The target is a bacterial DUF1905 domain-containing protein.

Target sequence: VLKMPQVVCSVGEIFPGMHCLWVPDETVNSFGKQKRVIATAAKLQWHCAFNKSKTHGYYIYLNKEKFKELNLKNGSKIKIDFKADTTDLQ

Starting nanobody, numbered sequentially along the chain: QVQLQESGGGLVQAGGSLRLSCAASGRTYGIDRMGWFRQAPGTEREFVAAIDWEDGDPYYADSVKGRFTISIDKAKNTVYLQMNSLKPEDTAVYYCAAVTIRDGQPVYGYWGQGTQVTVSS

Co-folded model of the target and the binder:
Amino acid sequence: VLKMPQVVCSVGEIFPGMHCLWVPDETVNSFGKQKRVIATAAKLQWHCAFNKSKTHGYYIYLNKEKFKELNLKNGSKIKIDFKADTTDLQ
Amino acid sequence: QVQLQESGGGLVQAGGSLRLSCAASGRTYGIDRMGWFRQAPGTEREFVAAIDWEDGDPYYADSVKGRFTISIDKAKNTVYLQMNSLKPEDTAVYYCAAVTIRDGQPVYGYWGQGTQVTVSS
């Protein structure tokens, strides 16, 4: 299992009503071709994937419940632990 | 793997209406939301509208509020965009987008191939 140190991500919206975390390029590149990851912040852990924006780099989606539970606002910074998601896609 | 197929584009006179459809097919475990973006030549792709799949909450760009309505048919995994009071500046290629779910979480984004909408003066 590939594990990385905690990463500071900025909170944003990829489009109105859809929050995301912007992930530094070097973090995503350290996972090579592995785009599926498990994110951990505070007590929350969830499956996600690195997605590429044409203009802003890589991001992961963040649903409304996690946005509220993590007490985030656009422009916030948050520390995330990413590890490779080797679970079955089924 | 999810495929998005747009339809309903075409040529219409200013003041007219068109209805776009986008059906999601293939290996879907669920949809978090679907939406529409558009791109005119020489511009960046811009947000038009999106709809939260579970509760039906719509979101619109300011430029289309009051003229466009987004809706869904969950049984068909289809999103619609009713475009009324069309203006020449609405001319663009319209792209369907979807965010799909894994384990209750939005994970993957997908784009359609686009459908041309042309509004003549």

Every structure and outcome here reflects a model's prediction of the interface, not a lab measurement.

The first candidate is R102L, in the binder's CDR3, and what it does to predicted binding is leave it about as it is. R102 lies against the target's H47 and forms a salt bridge with D85, but also sits near the positive R36. Leucine removes both attraction and repulsion, which may cancel out, though the model cannot place this variant reliably. R102 stays.

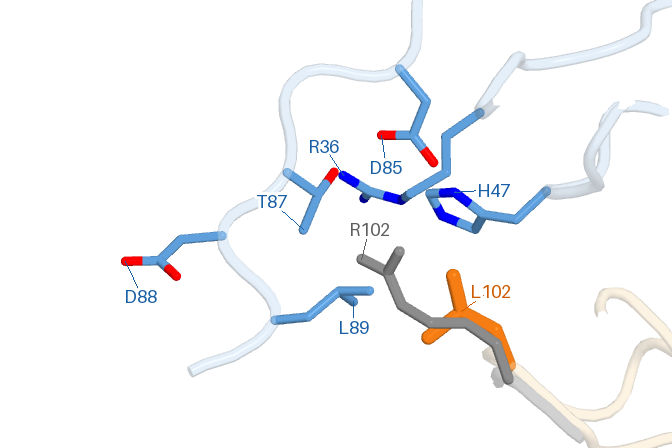
R102L beside target residues R36, H47 and D85, with the old side chain in gray, the new one in orange and the target's residues in blue. Dashes in these pictures mark polar contacts in a single prediction; the text follows the consensus of the predictions, so the two can differ.

Per the model, P106F in CDR3 probably boosts affinity for the target. The proline rests on the target's Y61 and N63, whereas the phenylalanine, in a shifted pose, meets K35, R36 and A49. An aromatic ring may suit the long carbon stems of those basic residues. Other contacts appear too, including binder V107 against target N51. This becomes the best design so far.

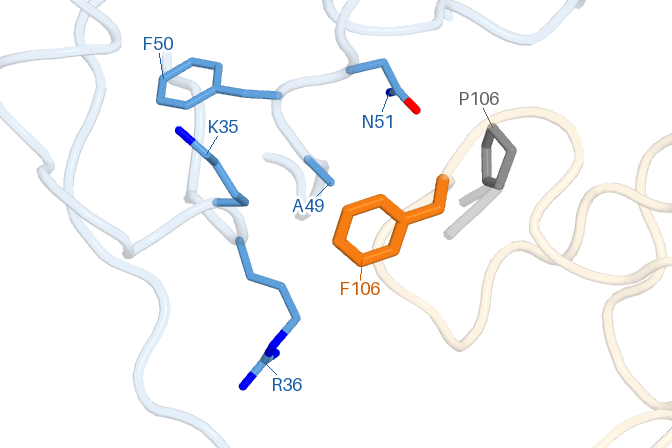
P106F near target K35, R36 and A49, with the old binder overlaid on the new pose.

When D103E is applied in the same loop, binding is expected to strengthen. The aspartate only grazes the target's L89, while glutamate, one carbon longer, settles against it. The pose moves again: binder R33 and A50 gain contact with target F15, and binder D32 loses its hydrogen bond to target Y61. The benefit could come from the longer reach or from this repositioning. E103 is carried forward.

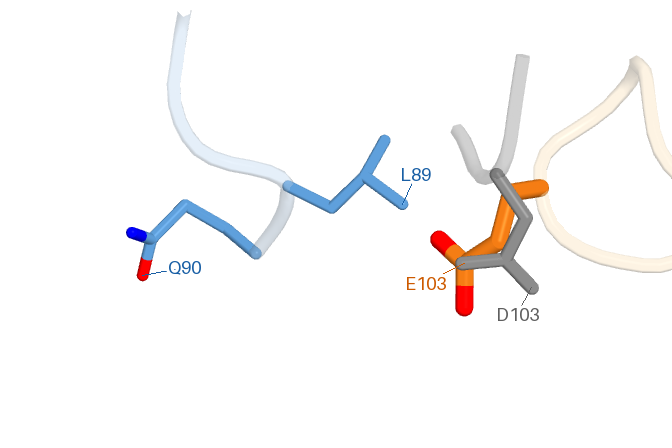
D103E beside target L89 and Q90.

Modelled with the target, the candidate carrying D32R and G35K in CDR1 is seemingly a far weaker binder. Beforehand, D32 sits at the edge of the target's M18 and Y61, and G35 just reaches F15. Two long, positive side chains may be hard to fit against this hydrophobic patch, but there is no dependable pose to show which is the problem. Neither is kept.

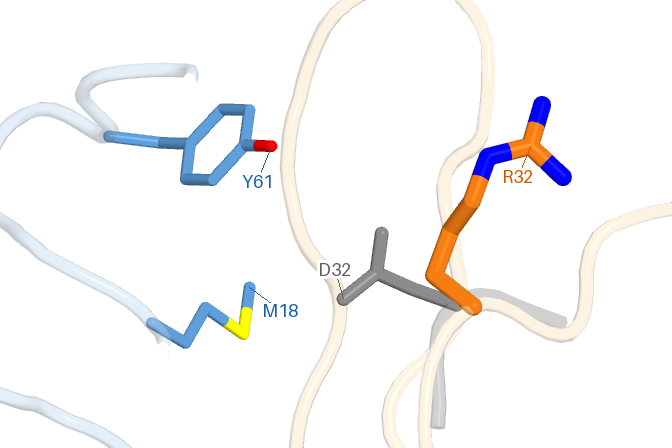
D32R near target M18 and Y61, with the variant overlaid on the earlier pose.

With D52S in CDR2 and I101F in CDR3, the nanobody is predicted to bind far worse. Serine cannot replace D52's salt bridge to the target's K64, and phenylalanine may be too bulky where I101 fits against the target's M18 and Y61. Either could account for the drop, and the model settles on no clear arrangement. Both are discarded.

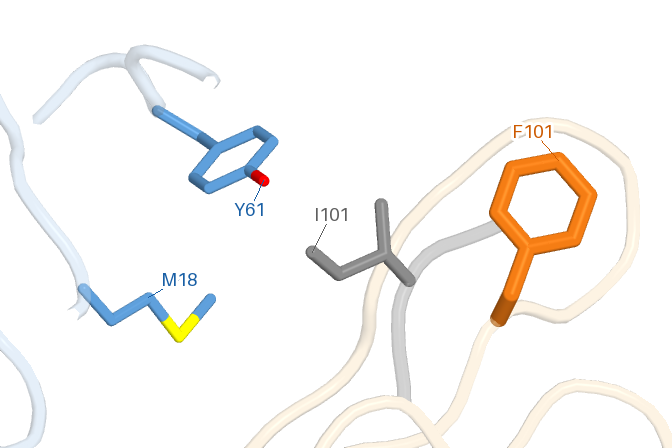
I101F near target M18 and Y61, with the variant overlaid on the earlier pose.

What G104D in CDR3 does to predicted binding is weaken it sharply. Glycine hardly contacts the target, only skimming Y61. In a shifted pose, aspartate meets the target's H47 and C48 and forms a salt bridge with R36, but also approaches the negative D85. Meanwhile binder R33 and A50 lose their hold on target F15. The new salt bridge apparently does not repay these costs, so G104 stays.

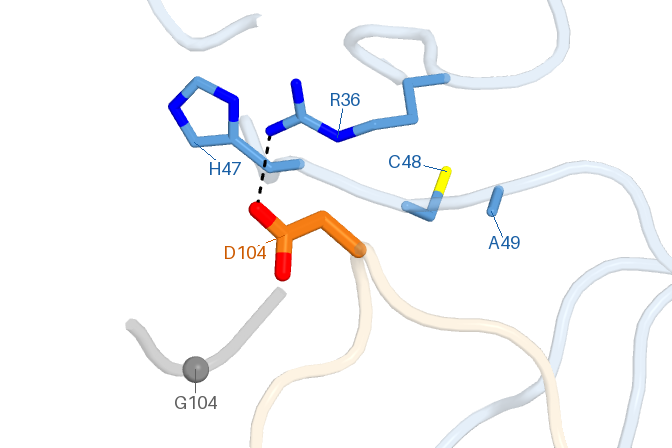
G104D among target R36, H47, C48 and A49, with the old binder overlaid on the new pose.

Per the model, D32A in CDR1 together with D57S in CDR2 probably raises affinity. Alanine keeps a light touch on the target's M18, while serine gives up D57's marginal contact with K64. Shedding a charge beside a hydrophobic patch may help, but the contacts do not clearly explain the gain or assign it to either mutation. Both join the best design so far.

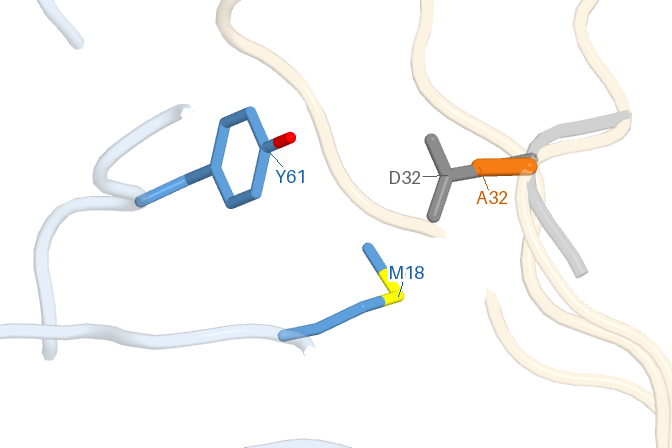
D32A beside target M18 and Y61.

When D55E in CDR2 and F106L in CDR3 are applied, binding is expected to weaken. Glutamate preserves D55's salt bridge with the target's K64. Leucine, however, only brushes the target's A49 and N51, where phenylalanine lies firmly against R36, A49 and L89. The lost ring looks the likelier cause, although this pair alone cannot establish that. Neither mutation is kept.

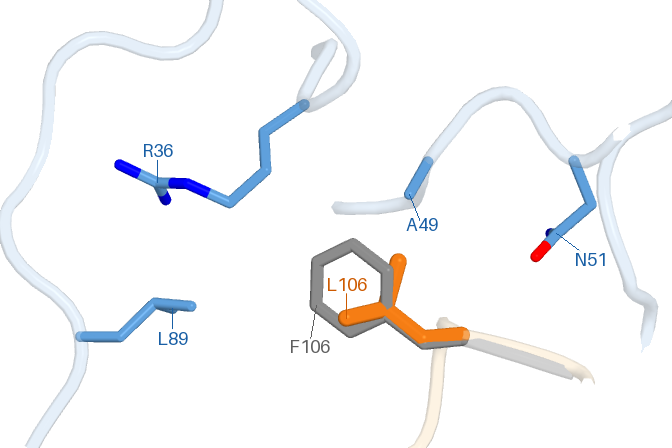
F106L among target R36, A49, N51 and L89.

The candidate combining R33S in CDR1 and I101V in CDR3 is seemingly a stronger binder in the modelled complex. Serine loses arginine's hydrogen bonds to the backbone of target P16 and G17, yet still contacts F15 and M18 and no longer puts a positive charge near K64. Valine keeps the target's Y61 and lets go of M18. Less repulsion or less crowding could explain the gain, and the two mutations go forward together.

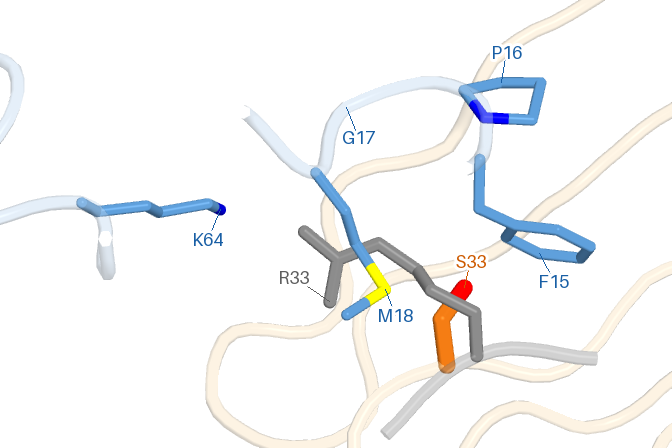
R33S beside target F15, P16, G17, M18 and K64.

With S57G in place in CDR2, the nanobody is predicted to bind much worse. Serine has just a glancing contact with the target's K64, and glycine has no lasting contact, so direct interactions explain little. The pose shifts, perhaps because glycine loosens the loop carrying the binder's D52 and D55. S57 stays.

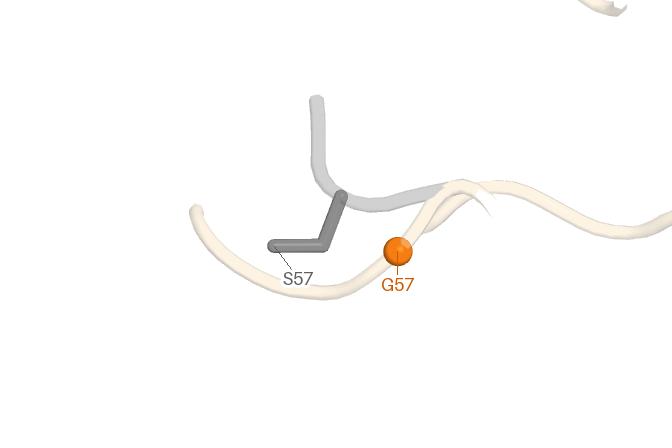
S57G, with the old binder overlaid on the new pose and no target residue close enough to draw.

What V107R in CDR3 does to computed binding is weaken it greatly. V107 nestles among the target's I14, N51, Y59 and Y61, and its backbone forms a hydrogen bond with N51. This largely hydrophobic site probably cannot accommodate a long, charged arginine, and the model finds no convincing placement for the variant. Valine is retained.

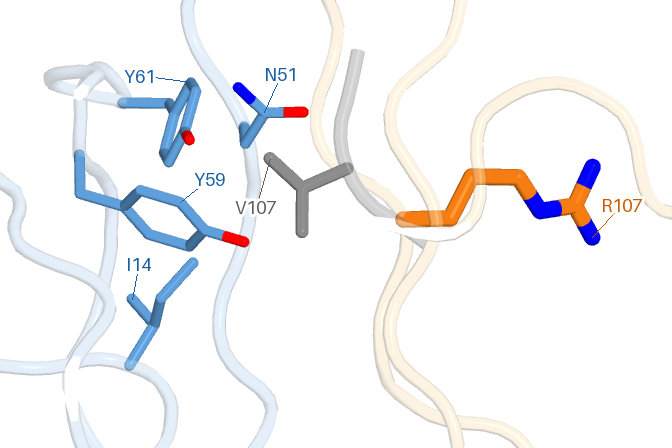
V107R among target I14, N51, Y59 and Y61, with the variant overlaid on the earlier pose.

Per the model, D52G in CDR2 plus Q105H in CDR3 probably lowers affinity by a wide margin. Glycine abandons the salt bridge to target K64. Histidine keeps the backbone hydrogen bond to target N51 and the contact with C48, but trades H47 for A49, while binder F106 loses target L89. Both candidates lacking D52 fare badly, which suggests that its charge matters, though each carries a second mutation. The pair is dropped.

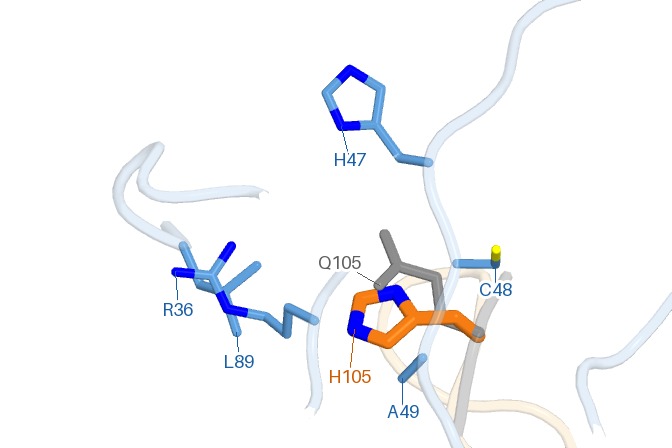
Q105H near target R36, H47, C48, A49 and L89.

When V99T is applied in CDR3, binding is expected to weaken severely. V99 presses against the target's F15 and M18. Threonine has nearly the same shape but swaps a methyl for a hydroxyl, and the variant has no trustworthy pose. A likely reason is the cost of burying a polar group against nonpolar side chains. V99 stays.

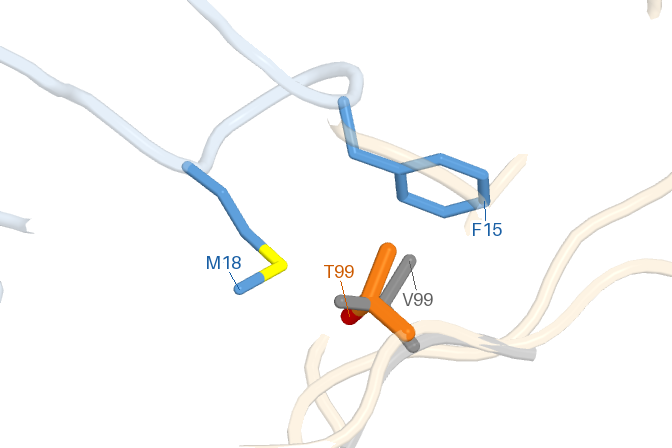
V99T beside target F15 and M18, with the variant overlaid on the earlier pose.

The V107Q candidate, modelled with the target, is seemingly a far weaker binder. Valine's fit among the target's I14, N51, Y59 and Y61 again gives way to an uncertain pose. Glutamine is neutral, so charge alone cannot explain both results at this position. The site appears to prefer something compact and nonpolar, and V107 remains.

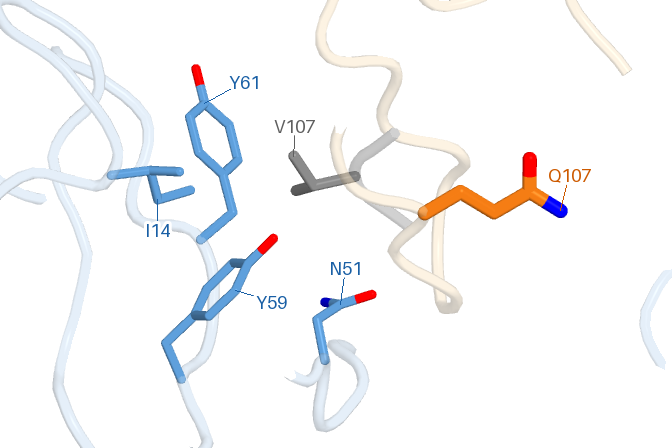
V107Q among target I14, N51, Y59 and Y61.

With S33Y in place in CDR1, the nanobody plausibly binds worse, according to the model. Tyrosine keeps serine's contacts with target F15 and M18 and adds a hydrogen bond to the backbone of G17. But binder A32 comes away from target M18, and binder A97 from target F15, suggesting that the ring gains its contacts at its neighbors' expense. S33 is kept.

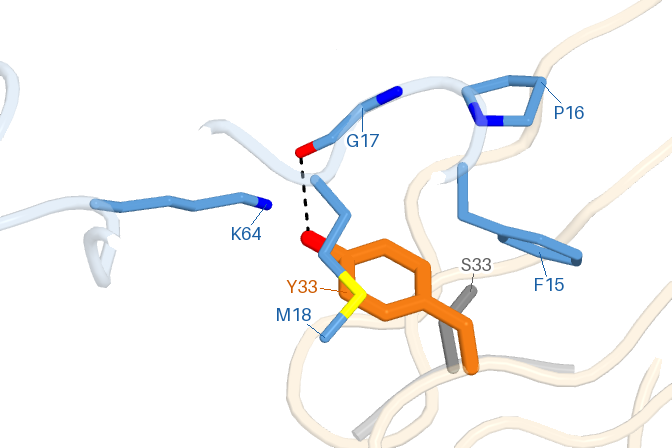
S33Y beside target F15, P16, G17 and M18.

What D55E alone does to predicted binding is leave it essentially unchanged. The longer CDR2 side chain still lies against the target's K64, though here without the salt bridge. That tolerance points further toward F106L as the cause of the earlier paired loss, albeit in a slightly different design. D55 stays.

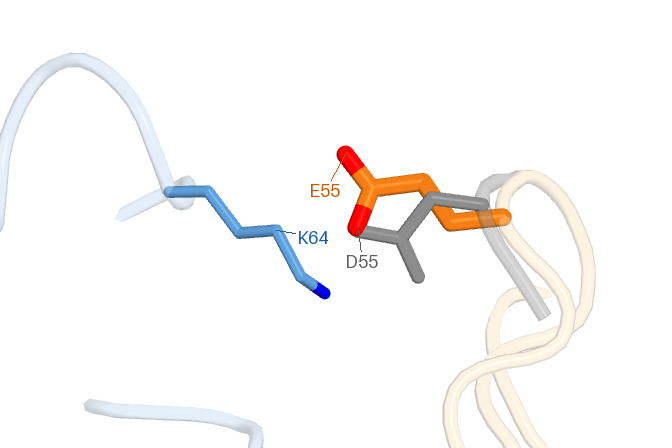
D55E beside target K64.

Per the model, E103G with G104Y in CDR3 probably lowers affinity. In the best design so far, E103 lightly touches the target's L89 and G104 skims Y61. Neither replacement makes a consistent contact. Moving the glycine may alter the loop's preferred shape, but the contacts leave the cause open, and neither mutation is adopted.

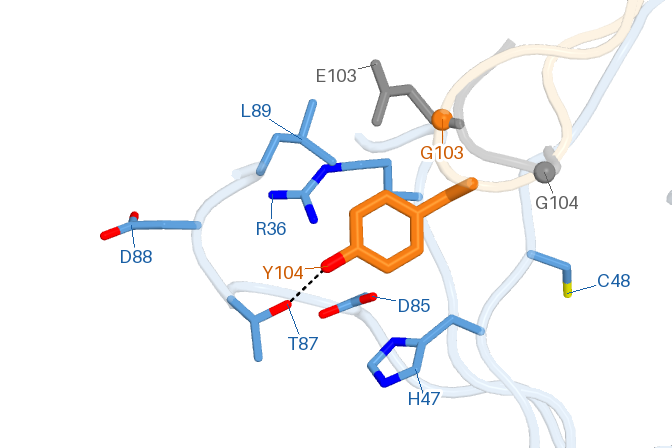
E103G and G104Y near target R36, H47, C48 and L89, with the old binder overlaid on the new pose.

The best design overall carries D32A, R33S, D57S, I101V, D103E and P106F. It is predicted to bind far better than the starting nanobody, and the model is confident in its interface.

Final sequence: QVQLQESGGGLVQAGGSLRLSCAASGRTYGIASMGWFRQAPGTEREFVAAIDWEDGSPYYADSVKGRFTISIDKAKNTVYLQMNSLKPEDTAVYYCAAVTVREGQFVYGYWGQGTQVTVSS

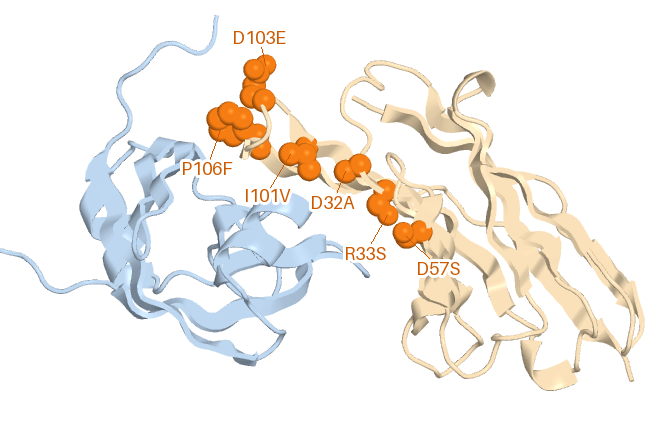
The final complex, with the target in pale blue, the binder in pale orange and the side chains that differ from the start as orange spheres.

The predictions favor a close, mostly nonpolar fit around the target's F15, P16 and M18. The binder supplies it through V99, the small A32, S33, A50 and A97, and the aromatic F37, F47 and Y59. In CDR3, they favor a compact hydrophobic residue at 107 against the target's I14, Y59 and Y61, with V101 also covering Y61, and an aromatic ring at 106 against the target's R36, A49 and L89. The backbones of binder Q105 and V107 hydrogen-bond to target N51. In CDR2, an acidic residue at 52 facing target K64 appears valuable, while 55 accepts either acid. Glutamate at 103, glycine at 104 and serine at 57 are also favored, despite little direct contact.

The changes to avoid, on these predictions, are polar side chains at binder positions 99 and 107, glycine at 57, replacement of G104, and probably extra bulk or positive charge where CDR1 meets the target's hydrophobic patch. A new hydrogen bond or salt bridge does not seem worth having if it pulls neighboring residues away from the target's F15 and M18.